The binder covers a mixed surface on a DUF302 domain-containing protein: a short stretch of helix, the neighbouring strands, and loops carrying both hydrophobic and charged side chains. It is a 71-residue minibinder that meets this surface with helices 1 and 3.

Target sequence: MSEDPLKKLSDLASEAHTRIQQVHQHINPVVGVRRGMRDIGIPADAMTIDCLRTRRRIVLVLHDEDPGVLLYQFSTIDEDIGLDFQRMAMADVNVATLFSWMEDYFSDEAPDSPIH

Starting binder: MSKEEKKEELVKELKEHKEIIFKKYSNKEEKIKRYSKLLDKFIKLAEEIEEDPKNLKYKLAYTMGQKIDDN

The two are predicted to dock like this:
Amino acid sequence: MSEDPLKKLSDLASEAHTRIQQVHQHINPVVGVRRGMRDIGIPADAMTIDCLRTRRRIVLVLHDEDPGVLLYQFSTIDEDIGLDFQRMAMADVNVATLFSWMEDYFSDEAPDSPIH
Amino acid sequence: MSKEEKKEELVKELKEHKEIIFKKYSNKEEKIKRYSKLLDKFIKLAEEIEEDPKNLKYKLAYTMGQKIDDN
């Protein structure tokens, strides 16, 4: 059994995609994987989860020098990302984690706009 | 490791990445120019950053991955 964190993250994203489609048919996230930075010796992988309708992007980074840690940001497709990475243990990342992010960030409303 | 030691290590790593670009893309001058230019920007940011440079390392990984894979 491989402990490939990119494979784990990809499998979780795929299942979360299935579940988000069942609950919110209009949310159809697009997952991208990038490993090209390794070609020049940067020991990391990146994943993006994109909502093309809202142009919102979840950025995920797995860095070999920080094993077992998921680095993430909530960003957009059209803007350069900032330096405000959040982090959590990969052991705590599950389908519900990614589903919740997709639901909260890819809704028609801003994630931090409270309902009165 | 101190913030300054982290910055020095990051700058050293960025310079090593530049050397790899020259070796890997020796016959692709436009790629050498584009990727090296981006790394030069990150070297300058690493030298000037006032916060923990660790997050710059993650931004670099994402940004370079986009540059390489989306071309």
């Amino acid at each position: 059994m491989s402990e490939d964190p990119l494979k784990k993250l990809s499998d979780l994203a795929s299942e979360a995609h299935t579940r988000i489609q069942q609950v919110h048919q209009h949310i159809n996230p697009v997952v991208g994987v990038r490993r090209g930075m390794r070609d020049i010796g940067i020991p990391a992988d990146a994943m993006t989860i994109d909502c093309l309708r809202t142009r919102r992007r979840i950025v995920l980074v797995l860095h070999d020098e920080d094993p077992g840690v998921l680095l993430y940001q909530f960003s957009t497709i059209d803007e350069d990302i900032g330096l405000d990475f959040q982090r959590m243990a990969m052991a705590d990342v599950n389908v519900a984690t990614l589903f919740s992010w997709m639901e909260d960030y890819f809704s028609d409303e801003a994630p931090d706009s409270p309902i009165h | 490791m101190s913030k300054e030691e982290k910055k020095e290590e990051l700058v050293k790593e960025l310079k090593e990445h530049k050397e790899i670009i020259f070796k890997k893309y020796s016959n692709k001058e436009e790629k050498i120019k584009r990727y090296s230019k981006l790394l030069d920007k990150f070297i300058k940011l690493a030298e000037e950053i006032e916060e923990d440079p660790k997050n710059l390392k993650y931004k670099l990984a994402y940004t370079m991955g986009q540059k390489i894979d989306d071309n």

All structures and binding outcomes here are computed, and none is measured. Each round mutates the template, meaning the best design so far, and is compared with it. Mutated positions always belong to the binder.

## Round 1: D69Y

D69, late in helix 3, rests against target R34 and hydrogen bonds to the backbone of target R35 and G36. The D69Y variant's predicted affinity is maintained. Tyrosine keeps the R34 contact without the backbone bonds, and binder Q66 gains a hydrogen bond to R34 as binder D70 loses its salt bridge there. These changes may roughly cancel, and the template stays.

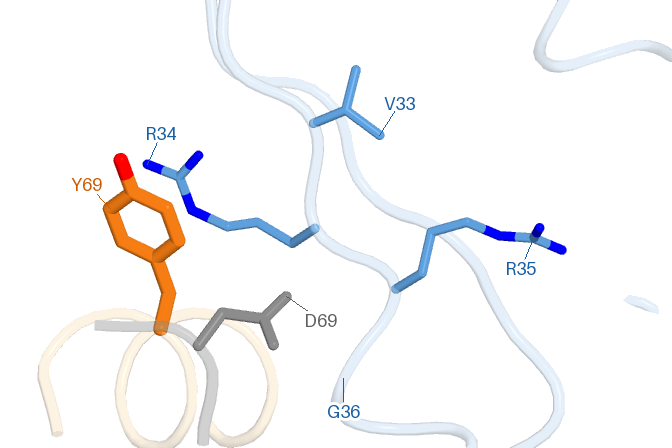
D69Y beside target R34, R35 and G36, with the old side chain gray, the new one orange and the target's residues blue. Dashes in these pictures mark polar contacts in a single prediction; the description keeps to bonds found in a majority of the models.

## Round 2: K24N

K24, in helix 1, lies against target D39. The predicted outcome of K24N is a loss of binding. Asparagine hydrogen bonds to the D39 backbone, but removing a long, positive side chain beside an acid probably costs more.

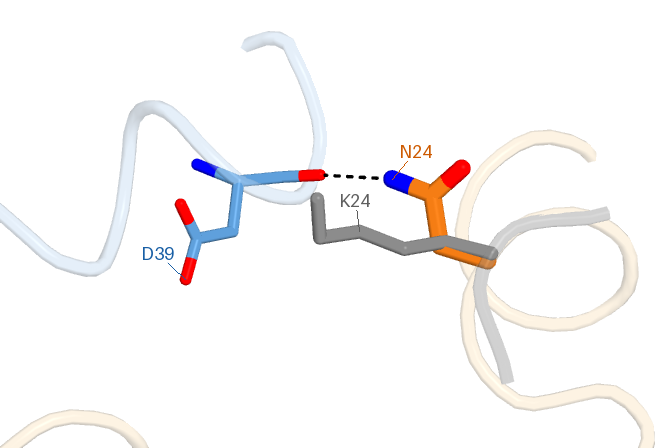
K24N beside target D39.

## Round 3: Y25E/Y58F

Y25 in helix 1 only grazes target D39 and I40. Y58 in helix 3 contacts target H63, D66, L71 and F85 and hydrogen bonds to D66. With Y25E/Y58F installed, the design is expected to be a far inferior binder. No reliable complex emerges. Losing the Y58 hydroxyl could matter, as could a new acid near D39.

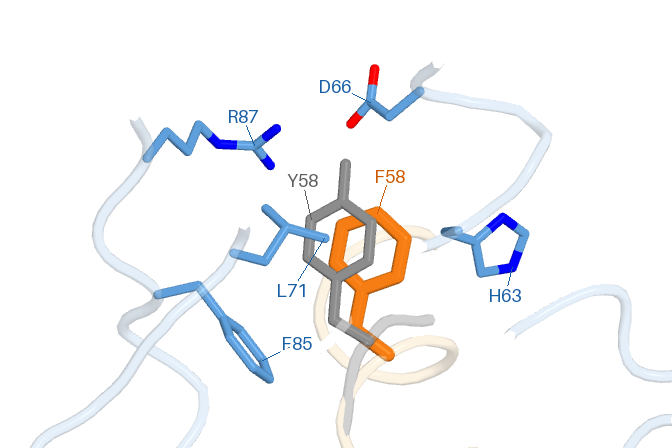
Y58F among target H63, D66, L71 and F85.

## Round 4: I20S/M64Y

I20 in helix 1 touches target I40, and M64 in helix 3 touches target I40 and I42. The I20S/M64Y variant's computed affinity decreases. Y64 keeps both contacts and reaches target M37, but S20 makes no lasting contact and binder I68 leaves I40. Thinner hydrophobic cover over I40 is a plausible cause, though either mutation could be responsible.

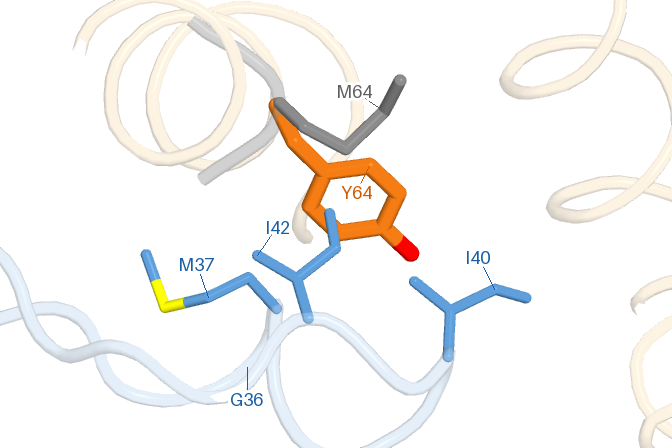
M64Y beside target M37, I40 and I42.

## Round 5: L60R

L60, in helix 3, sits on target I42. The modelled outcome of L60R is a large loss of binding. The binder has no dependable placement, probably because a charge is poorly accommodated against this hydrophobic side chain.

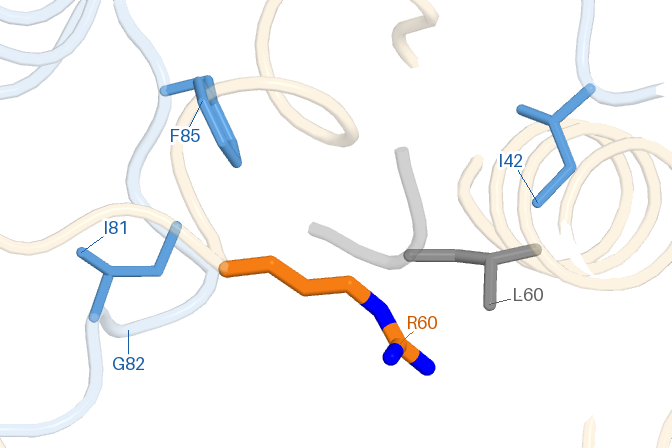
L60R, laid onto the earlier design's pose, with target I42, I81, G82 and F85.

## Round 6: K54Q/N55W

Early in helix 3, K54 forms a salt bridge with target D66. N55 touches target L83 and F85 and hydrogen bonds to the L83 backbone. With K54Q/N55W installed, the design is predicted to bind far more weakly. Q54 hardly reaches D66, while W55 adds contact with target R87 but lacks the backbone bond. Binder K57 and K59 also lose salt bridges, so the extra bulk seems a poor trade for polar pairing.

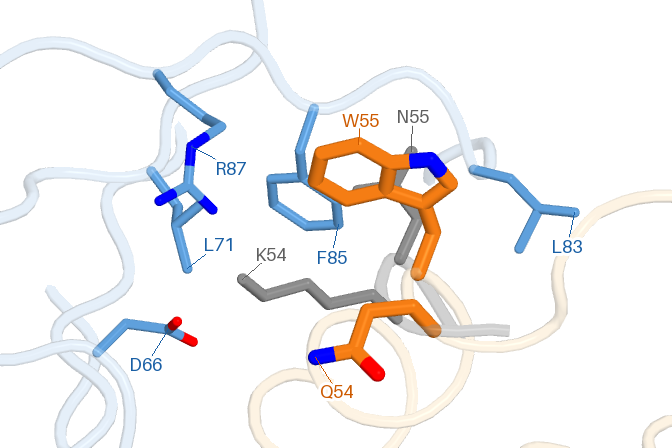
K54Q/N55W near target D66, L83, F85 and R87.

## Round 7: A61P

A61, midway along helix 3, lightly brushes target M37, I42, A44, V61 and H63. The A61P variant's predicted affinity falls sharply. No convincing complex forms. Proline lacks a backbone NH and probably distorts the main binding helix.

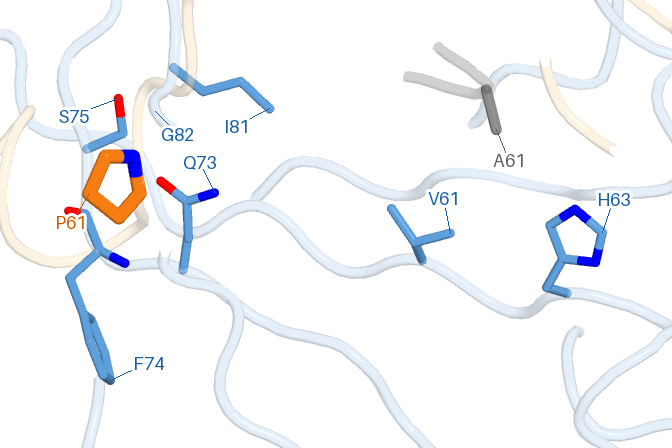
A61P, laid onto the earlier design's pose, with target residues including V61, H63 and I81.

## Round 8: K57H

K57, in helix 3, lies along target H63 and forms salt bridges with target E65 and D66. The computed outcome of K57H is a loss of binding. Histidine hydrogen bonds to H63 but gives up the salt bridges, which suggests that this acidic loop prefers a long, positive partner.

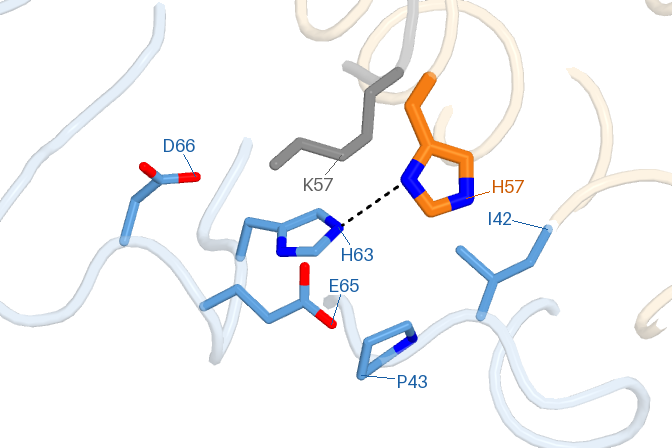
K57H near target H63, E65 and D66.

## Round 9: H17Y/L56I

H17 in helix 1 hydrogen bonds to the backbone of target I40 and touches target G41 and I42. L56 in helix 3 contacts target L83. With H17Y/L56I installed, the design is predicted to be a superior binder, and it becomes the template. Y17 trades the hydrogen bond for packing across I40, G41 and I42. I56 stays on L83, and binder Q66 gains a hydrogen bond to target R34. The larger ring may cover the hydrophobic patch better, but neither mutation is tested alone.

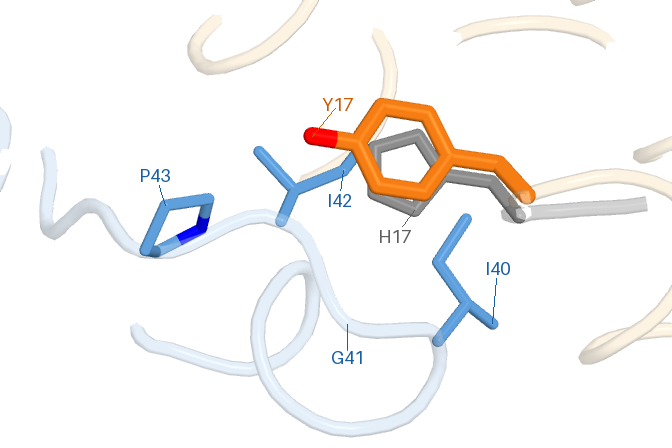
H17Y beside target I40, G41, I42 and P43.

## Round 10: N55D/I56L

N55 holds target L83 and F85, including that backbone hydrogen bond, and I56 touches L83. The N55D/I56L variant's modelled affinity drops steeply. D55 gains a salt bridge with target R87 but loses the backbone bond and F85, while L56 still touches L83. Since the starting design has leucine at 56, suspicion leans toward aspartate, whose charged side chain cannot donate a hydrogen bond as asparagine does.

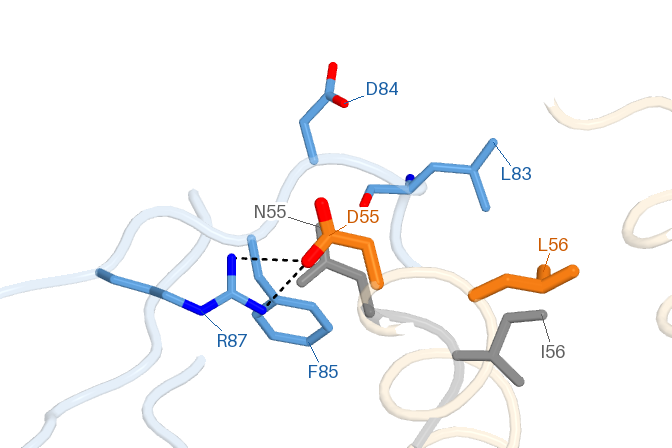
N55D/I56L near target L83, F85 and R87.

## Round 11: I68E

I68, late in helix 3, packs against G36 and I40 on the target's helix. The predicted outcome of I68E is a large loss of binding. Glutamate finds no stable contact, and binder M64 loses I40 too. A charge probably cannot settle on this nonpolar surface.

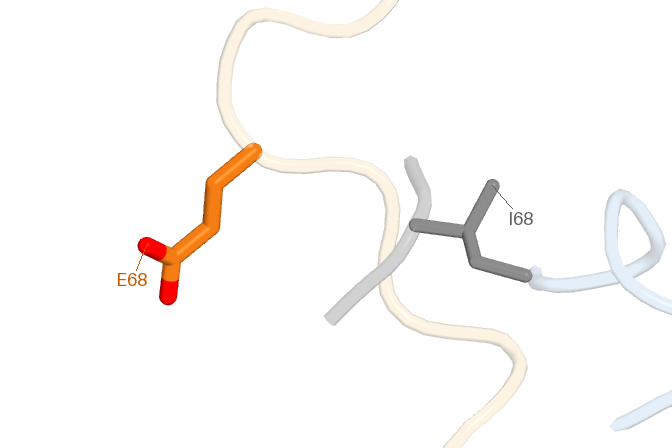
I68E, with the old binder laid onto the new pose and no target residue close enough to draw.

## Round 12: Q66N

Q66, in helix 3, leans on target R34 and hydrogen bonds to it. With Q66N installed, the design is expected to be an equivalent binder. The shorter amide loses the packing but keeps the hydrogen bond, which is apparently enough. The template keeps Q66.

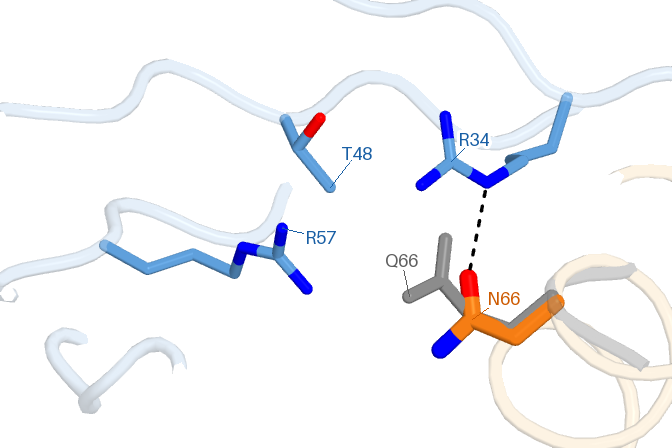
Q66N near target R34, T48 and R57.

## Round 13: M64S

In this template, M64 spans target M37, I40 and I42. The M64S variant's computed affinity decreases greatly. The complex no longer has a credible arrangement, probably because small, polar serine leaves this hydrophobic space unfilled.

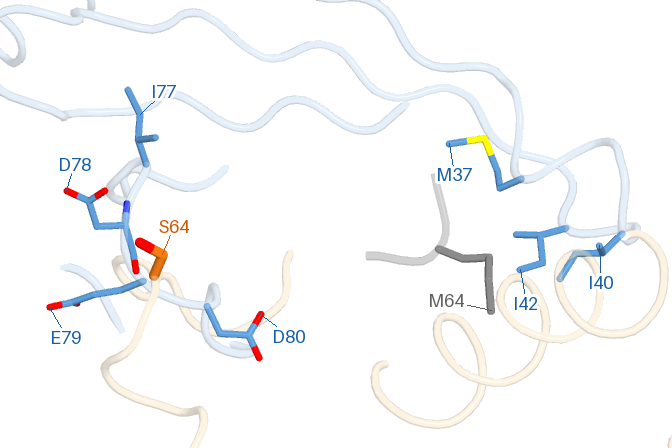
M64S, laid onto the earlier design's pose, with target residues including M37, I40 and I42.

## Round 14: Y17W/K57L

Y17 covers target I40, G41 and I42, while K57 engages target H63, E65 and D66. The modelled outcome of Y17W/K57L is a large loss of binding. W17 retains only I42, L57 makes no persistent contact, and binder L60 comes off I42. The missing salt bridges echo round 8, though tryptophan may also fit poorly.

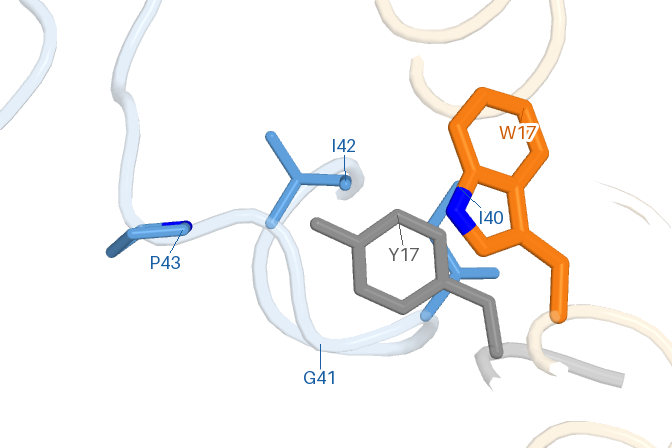
Y17W beside target I40, G41, I42 and P43.

## Round 15: Y17R/K59N

Y17 lies across target I40 to I42. K59, in helix 3, touches target I81 and L83, hydrogen bonds to the I81 backbone and forms a salt bridge with target D80. With Y17R/K59N installed, the design is predicted to be a much poorer binder. R17 bonds to the target's G41 backbone but packs only against I42. N59 adds a backbone bond to target G82 and loses D80. The new hydrogen bonds apparently do not repay the lost packing and charge pairing.

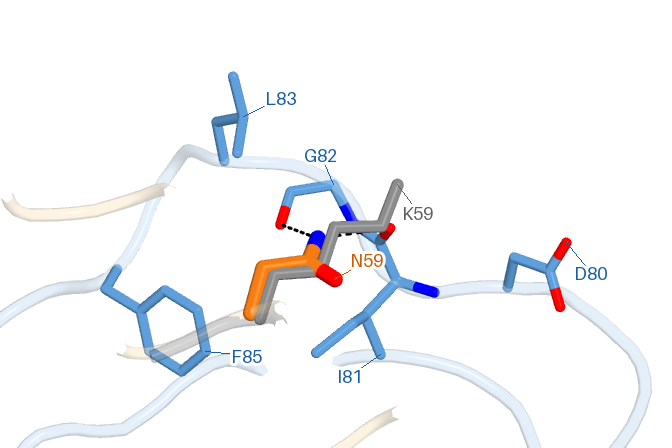
K59N beside target D80, I81, G82 and L83.

## Round 16: A61L/D69F

A61 sits just within reach of target M37, I42, A44 and V61, and D69 touches target R34. The A61L/D69F variant's expected affinity falls heavily. No trustworthy binding position emerges. An aromatic residue at 69 is tolerated in round 1, so crowding by leucine at 61 is the likelier explanation.

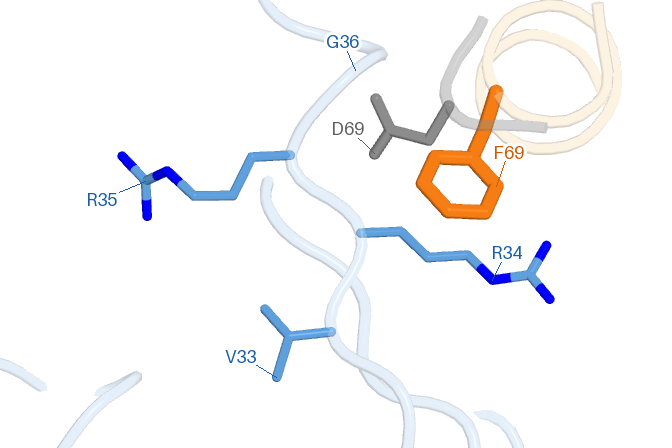
D69F beside target R34, R35 and G36.

## Round 17: Y17F/A61M

Y17 packs on target I40 to I42, and A61 faces the surface around target M37 and V61. The predicted outcome of Y17F/A61M is a large loss of binding. The binder's placement is again uncertain. As in round 16, there may be little room at 61, although the missing hydroxyl at 17 could contribute.

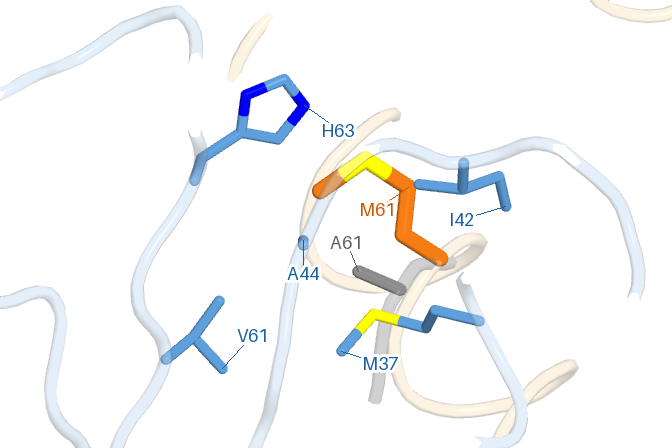
A61M among target M37, I42, A44, V61 and H63.

## Round 18: I68S

I68 covers target G36 and I40. With I68S installed, the design is expected to be an inferior binder. Serine keeps G36 but loses I40. The loss is milder than with glutamate, suggesting that shedding hydrophobic contact hurts and adding negative charge hurts more.

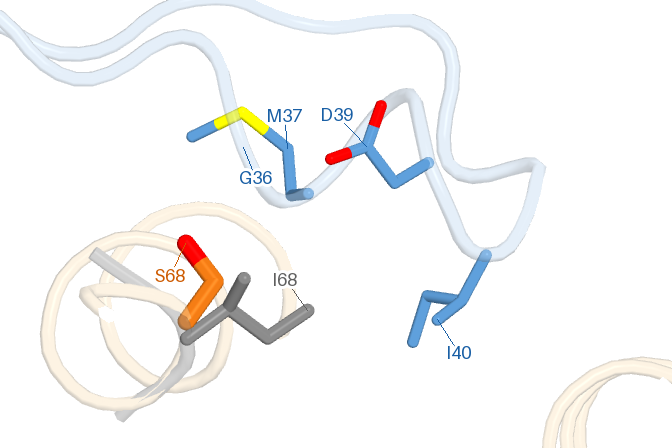
I68S beside target G36, M37, D39 and I40.

## Round 19: I21V

I21, in helix 1, touches target I40. The I21V variant's predicted affinity increases, and it becomes the template. Valine, one carbon smaller, keeps the same contact, so the contacts do not explain the gain.

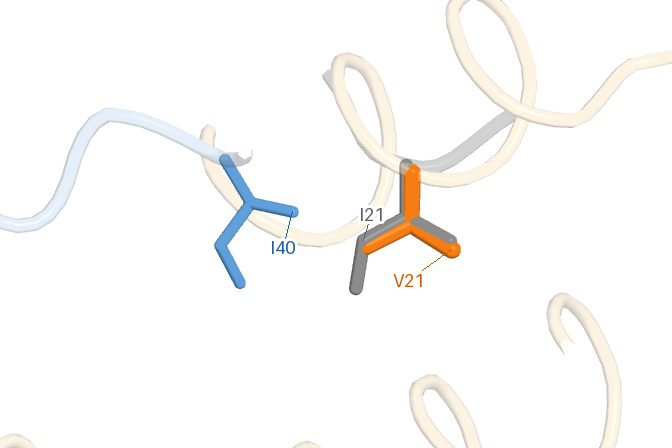
I21V beside target I40.

## What the predictions favor

The best design carries H17Y/I21V/L56I and is predicted to bind better than the start, with a confidently modelled interface.

Final binder: MSKEEKKEELVKELKEYKEIVFKKYSNKEEKIKRYSKLLDKFIKLAEEIEEDPKNIKYKLAYTMGQKIDDN

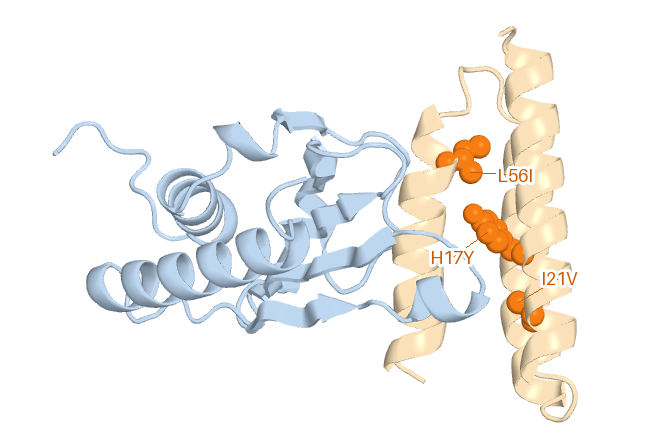
The whole final complex, with the target pale blue, the binder pale orange and the side chains that differ from the start as orange spheres.

The predictions favor hydrophobic cover over target M37, I40 and I42, supplied by binder Y17, I20, V21, L60, M64 and I68. Positions 60, 64 and 68 have the clearest support from single mutations. Alanine appears to suit 61, where space looks tight.

Around that patch, the models prefer lysine at binder 57 for target E65 and D66, and at binder 24 beside target D39. Binder N55, Y58 and K59 combine packing with hydrogen bonds to the target's loops and look worth keeping, though each is changed only alongside another mutation. Binder I56 rests on target L83. Binder Y62 lies against target T48, V59 and I81 but is untested. Binder positions 66 and 69, by target R34, are more forgiving.

The changes to avoid, on these predictions, are charged or small polar residues on the hydrophobic patch, proline or added bulk at 61, and giving up the lysines' acidic partners for a new hydrogen bond.